# Fitting a nanobody to an acidic cupin surface

This site on a cupin type-2 domain-containing protein posed a mixed chemical problem. Acidic side chains and glycine-containing loops lay beside tryptophan, leucine and valine, so a binder had to cover nonpolar surface without stranding nearby charges.

Target sequence: MVARSDDRGSDPDTGVCKVSTHTDLPGPMHKLSSEVDGDVPAGMSLSVYDMPGGDRPVVPVEISHWSLAPGADSGDDEHGVRELWLIAAGRGEMTCGGRRLEVAAGDVVSIEPSQPHRLVNSGNQPVEVFSVWWTG

Starting nanobody: QVQLQESGGGLVQAGGSLRLSCAASGTILSLLGMGWYRQAPGKQREWVAGISSNGSATYADFVKGRFTISRDNAKNTVFLQMNSLKPEDTAVYYCNRDGPPGIRGAYPWGKGTQVTVSS

The predicted pose of the binder on its target:
């Protein structure tokens, strides 16, 4: 498989030791790239954005975009970081900490640390969500 | 390449204690939120505990004060002290980043360390 733009491993004479947290930005603005994570339940898709700063983040959050096809279920998840769900499209039923909440496009939901959470798309349109959480 | 290596598991009687270690190479754990996970046979991997870069700890409900997550930044290591162990705690334990799906996939899972609690 092709290494990323900078596989380091290699020839010392190239002079490129990739130790940079502030290089390679393509100008004053740009769309962030993302990496697909295929280890998700059926009917779900998930990509995690590559945040600026590499190993030393200059943006103090991380972001993913995920979606659920009609009838799909995200499954339970749980973690210590605080997370926000920004519902970009569609609607669904969220369960968090044993409580239920209907969500729809335009909603922003705060998920407290350590609370189990899950989204089910019982509708007939995709549900699109951006997740934002802190790396620290 | 980030590599995570878990150790410290073993066989212990109910009520006993174990201390797990997670050593990392290729990354600086002190900049990261880290977590412990476990997977029993036939079950999905589940979150156990997390520790932020600032040292704040969080725990799954089933822990109920029996486990303590901690970190030693000088050794680039995260620990899980497990006390009052129960047969239900029998599982392979793994460390990885603490966070939603996708962030855990950014690092390869280690082999884990087996914890077996006999009654």
């Amino acid at each position: 498989m092709v290494a990323r733009s900078d596989d380091r491993g290699s020839d010392p004479d190239t002079g490129v030791c990739k130790v940079s947290t502030h290089t390679d930005l393509p100008g004053p603005m740009h769309k962030l790239s993302s990496e697909v994570d295929g280890d998700v339940p059926a009917g779900m898709s998930l990509s995690v954005y590559d945040m600026p700063g590499g190993d030393r983040p200059v943006v103090p959050v991380e972001i993913s975009h995920w979606s659920l096809a009609p009838g799909a279920d995200s499954g339970d998840d749980e973690h210590g970081v605080r997370e926000l769900w920004l519902i970009a499209a569609g609607r669904g039923e969220m369960t968090c900490g044993g409580r239920r909440l209907e969500v729809a496009a335009g909603d922003v939901v705060s998920i407290e640390p350590s609370q189990p959470h899950r989204l089910v798309n019982s509708g007939n349109q995709p549900v699109e969500v951006f997740s934002v959480w802190w790396t620290g | 390449q980030v590599q995570l290596q878990e150790s410290g598991g073993g066989l212990v009687q109910a009520g006993g204690s174990l201390r797990l270690s997670c050593a990392a190479s290729g990354t600086i754990l002190s900049l990261l939120g880290m977590g412990w996970y476990r997977q029993a046979p036939g079950k999905q991997r589940e979150w156990v505990a997390g520790i932020s870069s600032n040292g704040s700890a969080t725990y799954a409900d089933f822990v109920k004060g029996r486990f303590t997550i901690s970190r030693d930044n000088a050794k680039n290591t995260v620990f899980l002290q497990m006390n009052s162990l129960k047969p239900e705690d029998t599982a392979v334990y793994y460390c990885n980043r603490d966070g939603p799906p996708g962030i855990r996939g950014a690092y390869p899972w280690g082999k884990g360390t087996q914890v077996t609690v006999s009654s």

All structures and outcomes here were computed, and none was measured in an experiment. Numbering runs sequentially along each chain, not by an antibody scheme.

Initially, the nanobody's framework Trp47 lay against the target's Glu78–Gly80 loop, and its third binding loop, CDR3 (including positions 97–106), supplied most other contacts. Each candidate made replacements in the template, the best nanobody so far, and was compared with it.

## 1. G99V + I103V + A106L

The modelled interaction got weaker. Val99 reached the target's Trp133, Val103 touched Trp133 and Val48, and Leu106 met Glu35 and Val48, which Ala106 had not. The binder's Asp98, however, lost its packing against target Val81. The added nonpolar contact brought no net benefit, and no single replacement could be blamed.

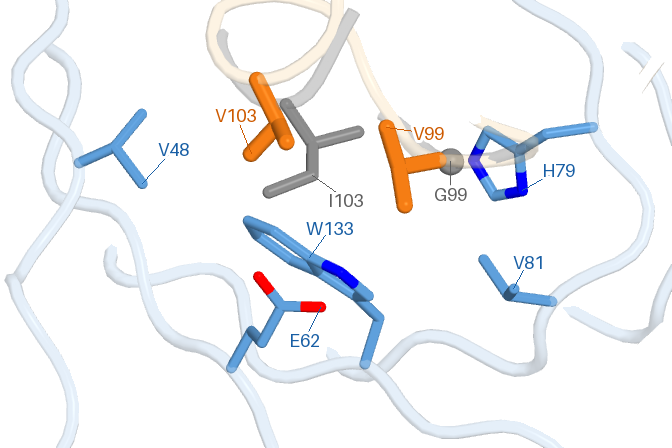
I103V and G99V near target Val48, Val81 and Trp133, with old side chains gray, new ones orange and target residues blue. Only one of the repeated predictions is pictured each time, with dashes for its possible hydrogen bonds; some don't hold up in repeat predictions, and the text doesn't count them.

## 2. G102F

This replacement made the modelled interaction much weaker, leaving no reliable placement for the nanobody. Gly102 had hydrogen-bonded through its backbone to the target's Asp37. Glycine fits tight spaces and unusual turns, so a bulky ring probably crowded the site or distorted CDR3.

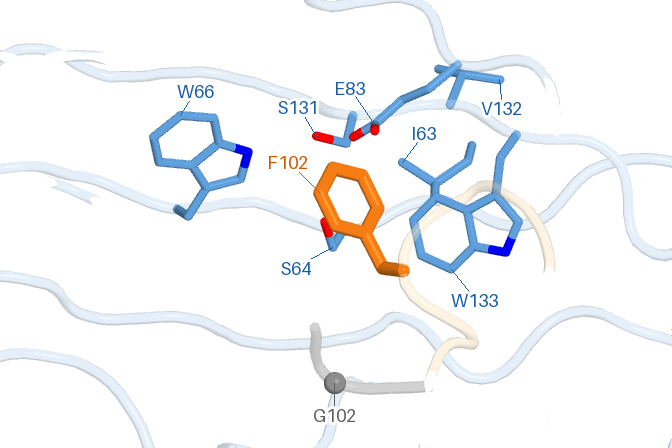
G102F laid onto the earlier design's pose, near target Trp66, Glu83 and Trp133.

## 3. N54G + G99P + I103V

The modelled interaction weakened sharply, and the binding position became uncertain. Asn54 had made no lasting contact, Gly99 had grazed the target's His79 and Val81, and Ile103 had rested on Trp133. Proline's restricted backbone may have bent CDR3 unfavorably, although its effect was not isolated.

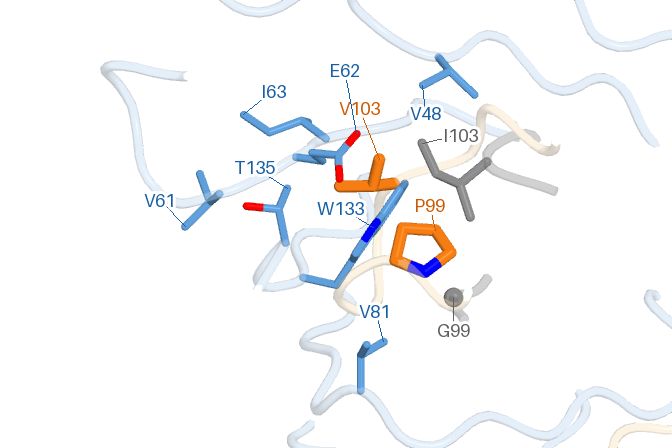
I103V and G99P laid onto the earlier design's pose, near target Val48, Val81 and Trp133.

## 4. S52A + G99M + P100D

The result was a far weaker modelled interaction, with no dependable pose. Ser52 and Gly99 had only brushed the target, but Pro100 had nestled against its His79, Glu83 and Trp133. Aspartate there would put negative charge beside Glu83, a plausible cost, though Met99 also added considerable bulk.

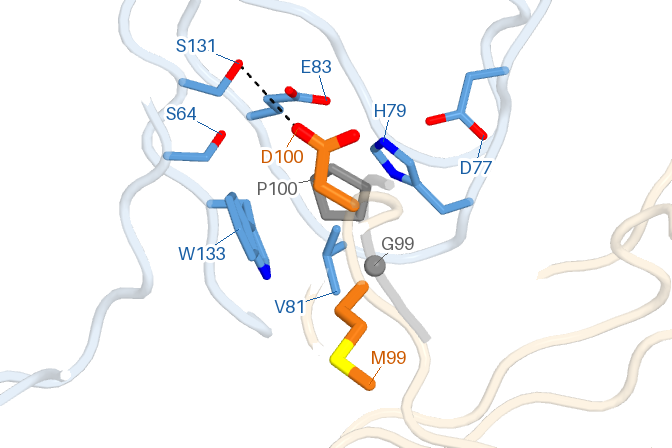
P100D and G99M near target His79, Glu83 and Trp133.

## 5. D98S

With this change alone, the modelled interaction got much weaker. Asp98 had hydrogen-bonded to the backbone of the target's Gly80 and Val81, whereas Ser98 merely skimmed Asp77–His79. The nanobody shifted, and its Arg97 traded a salt bridge with target Glu62 for one with Asp37. A carboxylate readily accepts hydrogen bonds from backbone NH groups, which probably explained how an acid could anchor the binder to an acidic surface.

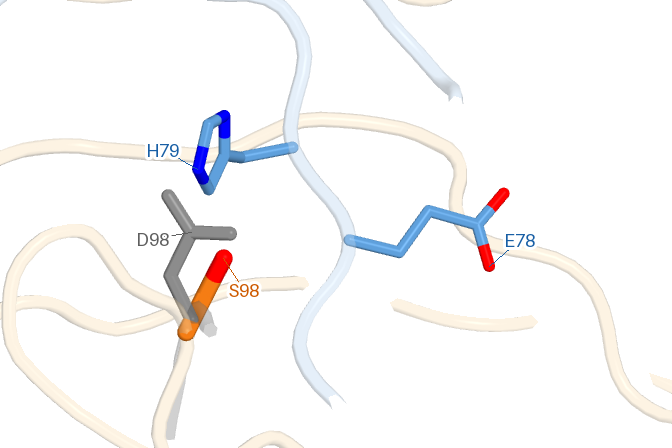
D98S near target Glu78 and His79, with the old binder laid onto the new pose.

## 6. I28E + G33A + G99S

The modelled interaction got stronger. In CDR1, Ala33 set its methyl group against the target's Thr135, which glycine had scarcely reached, and Ser53 in CDR2 gained a backbone-to-backbone hydrogen bond with that threonine. Ser99 made only glancing contacts, and Glu28, like Ile28, had no stable partner. A closer fit around Thr135 may have helped, but the credit was shared. This candidate became the template.

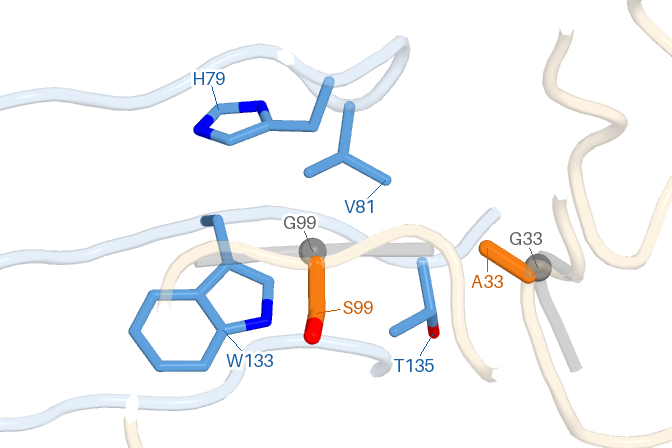
G99S and G33A near target His79, Val81, Trp133 and Thr135.

## 7. A33G + T58D + R97S

A much weaker modelled interaction followed, without a trustworthy pose. The replacements removed Ala33's methyl group from target Thr135, put an acid where Thr58 had touched target Gly80, and eliminated Arg97's salt bridge to target Glu62. Making the binder more negative probably suited this surface poorly.

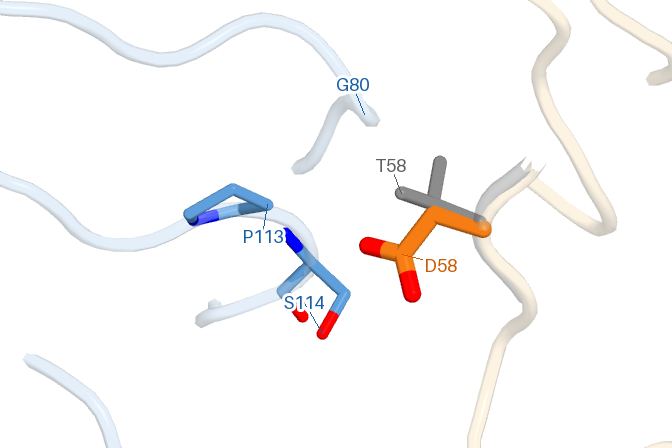
T58D laid onto the earlier design's pose, near target Gly80, Pro113 and Ser114.

## 8. L31I + P101E + G102R

Here the modelled interaction weakened. Unlike glycine, Arg102 reached the target's Trp66, Ser131 and Glu83, forming a salt bridge with the last. Glu101 made a backbone hydrogen bond to target Asp77, where proline had packed, and Ile31 remained marginal. But the pose moved, and the binder's Ala33 and Ser53 lost their hold on Thr135. Accommodating a large residue at 102 may have cost more than its contacts returned.

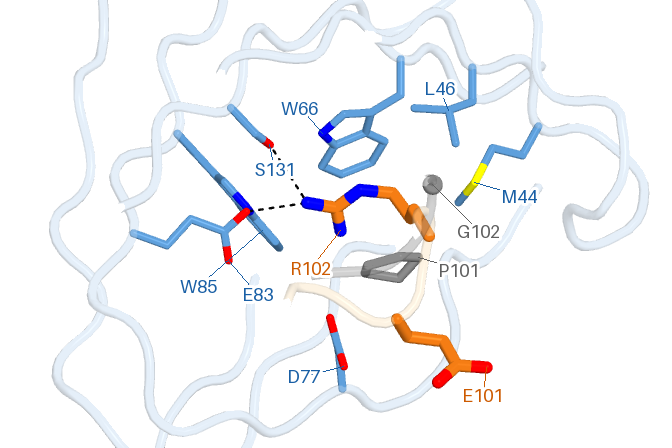
G102R and P101E near target Leu46, Trp66, Asp77 and Glu83.

## 9. A33G + T58Y + S99G

The modelled interaction stayed about the same, so the template was retained. Tyr58 extended threonine's contact with target Gly80 to Pro113, while Gly99 remained peripheral. Gly33 gained a backbone hydrogen bond to target Thr135 as the binder's Ser53 lost its own. Neither Ala33 nor Ser99 was indispensable in this combination.

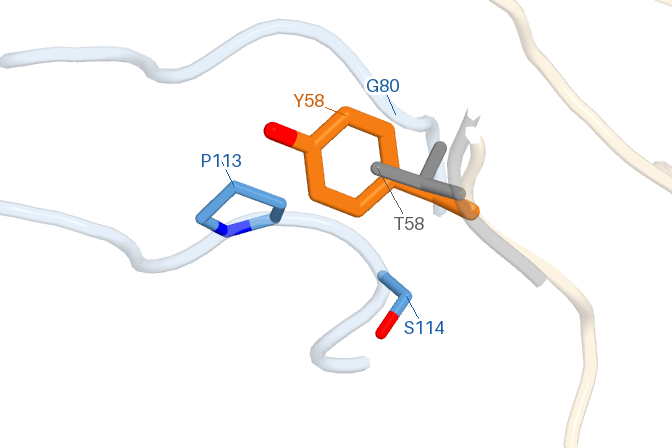
T58Y near target Gly80, Pro113 and Ser114.

## 10. P100V

Valine made the modelled interaction weaker. It touched the target's His79, Glu83 and Trp133, just as proline had, so the contacts did not explain the loss. Proline's ring may have fitted more closely or held CDR3 in a useful shape.

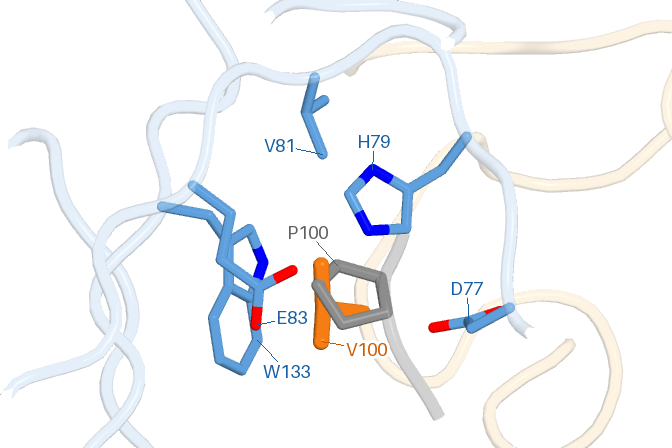
P100V near target His79, Glu83 and Trp133.

## 11. L31F

The modelled interaction strengthened. Leu31 had only grazed the target's Asp55 and Thr135, whereas Phe31 lay against Arg56 and Pro57. An aromatic face pairs well with both arginine and proline, a likely reason for the gain. Phe31 joined the template.

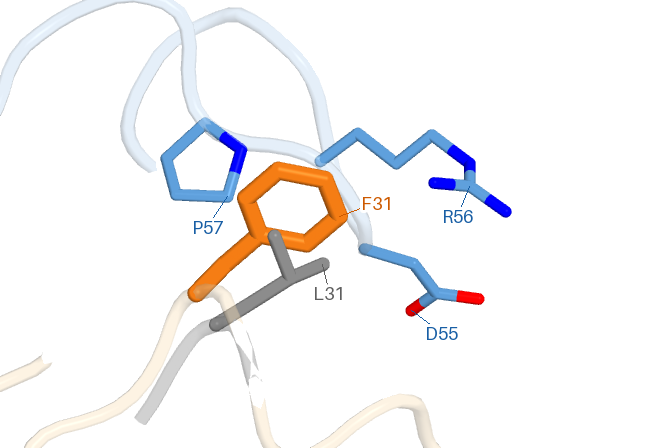
L31F near target Asp55, Arg56 and Pro57.

## 12. F31Y + P100T + I103K

Together these gave a weaker modelled interaction. Tyr31 and Thr100 kept their predecessors' partners. Lys103 preserved isoleucine's contacts with the target's Val48, Glu62 and Trp133 and added a salt bridge to Glu62. However, the binder's Asp98 lost contact with His79, and its Gly102 lost the hydrogen bond to Asp37. Removing Pro100 was a reasonable suspect, given candidate 10.

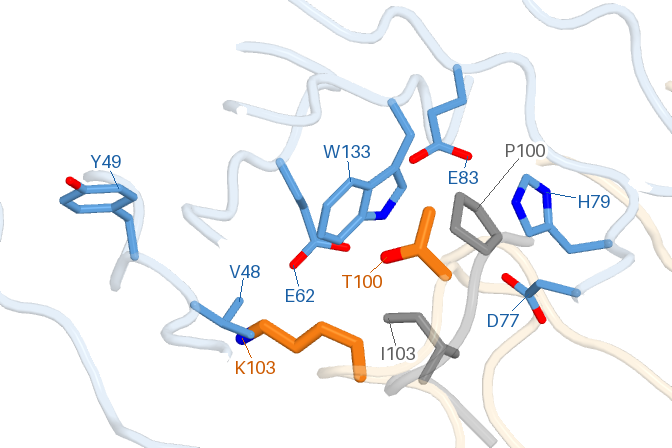
P100T and I103K near target Val48, Glu62, His79 and Trp133.

## 13. S99T + P100Y + I103R

The modelled interaction became far weaker, and the pose shifted. Thr99 stayed marginal, Tyr100 lost proline's close fit against the target's His79, Glu83 and Trp133, and Arg103 held none of isoleucine's contacts. The larger side chains may have displaced CDR3 from the patch around Trp133.

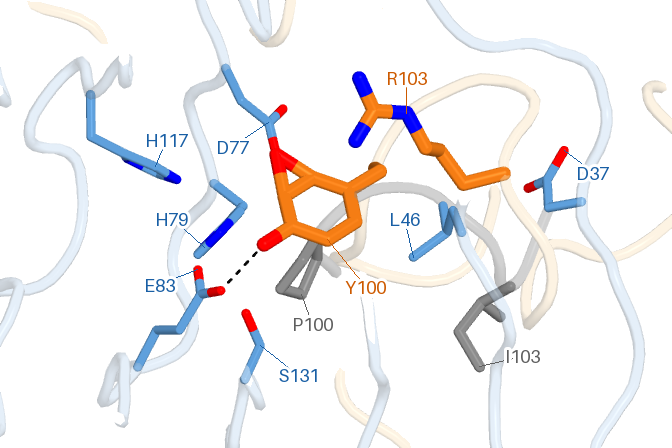
P100Y and I103R near target Asp77, His79 and Glu83.

## 14. F31Y

The modelled interaction was essentially unchanged, and Phe31 stayed. Tyr31 kept the ring against the target's Arg56 and Pro57 and added a hydrogen bond to Arg56, perhaps worth little in competition with water. This suggested that candidate 12's loss arose from its CDR3 replacements.

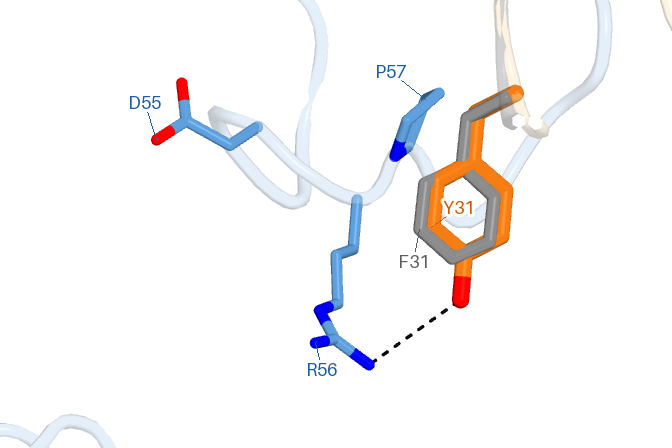
F31Y near target Asp55, Arg56 and Pro57.

## 15. P101R + I103M + A106L

This combination made the modelled interaction stronger and was carried forward. Pro101 had rested on the target's Asp77. Arg101 instead reached Pro41 and Leu46, hydrogen-bonded to the backbone of Ser74 and Asp76, and bonded to Asp77 through its own backbone. Met103 kept Trp133 but not isoleucine's other partners, while Leu106 covered target Glu35, Asp37 and Val48, beyond alanine's reach.

The binder's Arg104 also gained a salt bridge to Asp77, and Phe31 a backbone hydrogen bond to Thr135, although Asp98's contact with His79 and Gly102's bond to Asp37 disappeared. Arginine's long, hydrogen-bond-donating side chain plausibly suited this loop, but no replacement was tested separately.

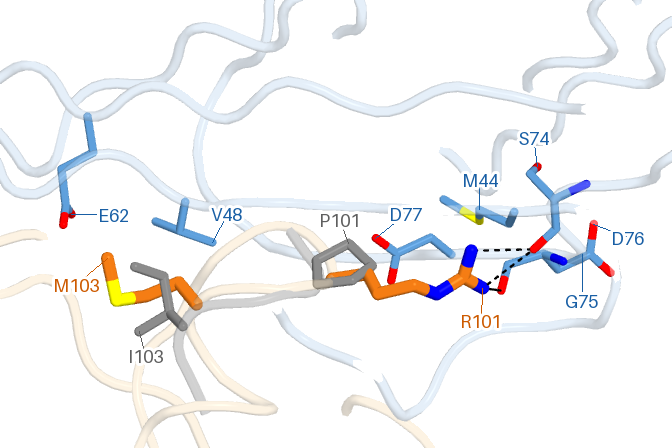
P101R and I103M near target Val48, Ser74, Asp76 and Asp77.

## What this target asks of a binder

Candidate 15 was the best overall, carrying I28E + L31F + G33A + G99S + P101R + I103M + A106L. Its modelled interaction was much stronger than the starting nanobody's, and its interface was confidently predicted.

Final nanobody: QVQLQESGGGLVQAGGSLRLSCAASGTELSFLAMGWYRQAPGKQREWVAGISSNGSATYADFVKGRFTISRDNAKNTVFLQMNSLKPEDTAVYYCNRDSPRGMRGLYPWGKGTQVTVSS

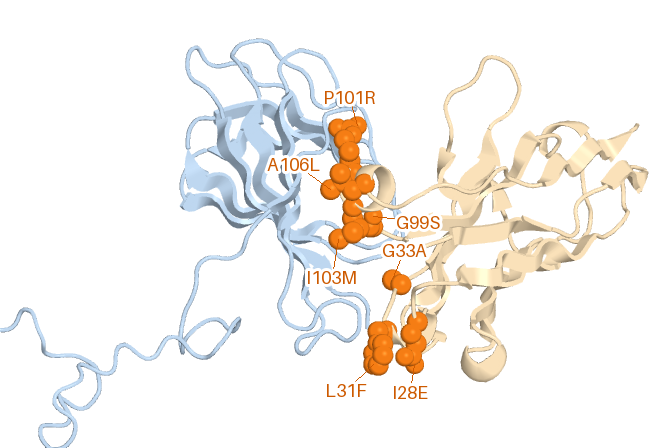
The final complex, with the target pale blue, the binder pale orange and side chains that differ from the start as orange spheres.

Single replacements gave the clearest evidence. The predictions favored binder Asp98 against the target's Gly80–Val81 backbone, Pro100 against His79, Glu83 and Trp133, glycine at 102, and an aromatic ring at 31 beside Arg56 and Pro57.

Less directly, they favored small residues at binder positions 33 and 99, nonpolar ones at 103 and 106, and arginine at 101 to engage the target's Ser74–Asp77 loop. Binder Trp47 remained against the Glu78–Gly80 loop. Salt bridges joined binder Arg97, Arg104 and Glu28 to target Glu62, Asp77 and Arg56, respectively, though none was tested alone.

The predictions argued against shortening Asp98, replacing Pro100 or putting bulk at 102. Extra salt bridges did not rescue candidates that disturbed these last two positions, so the models favored preserving the core of CDR3 while extending contact around it.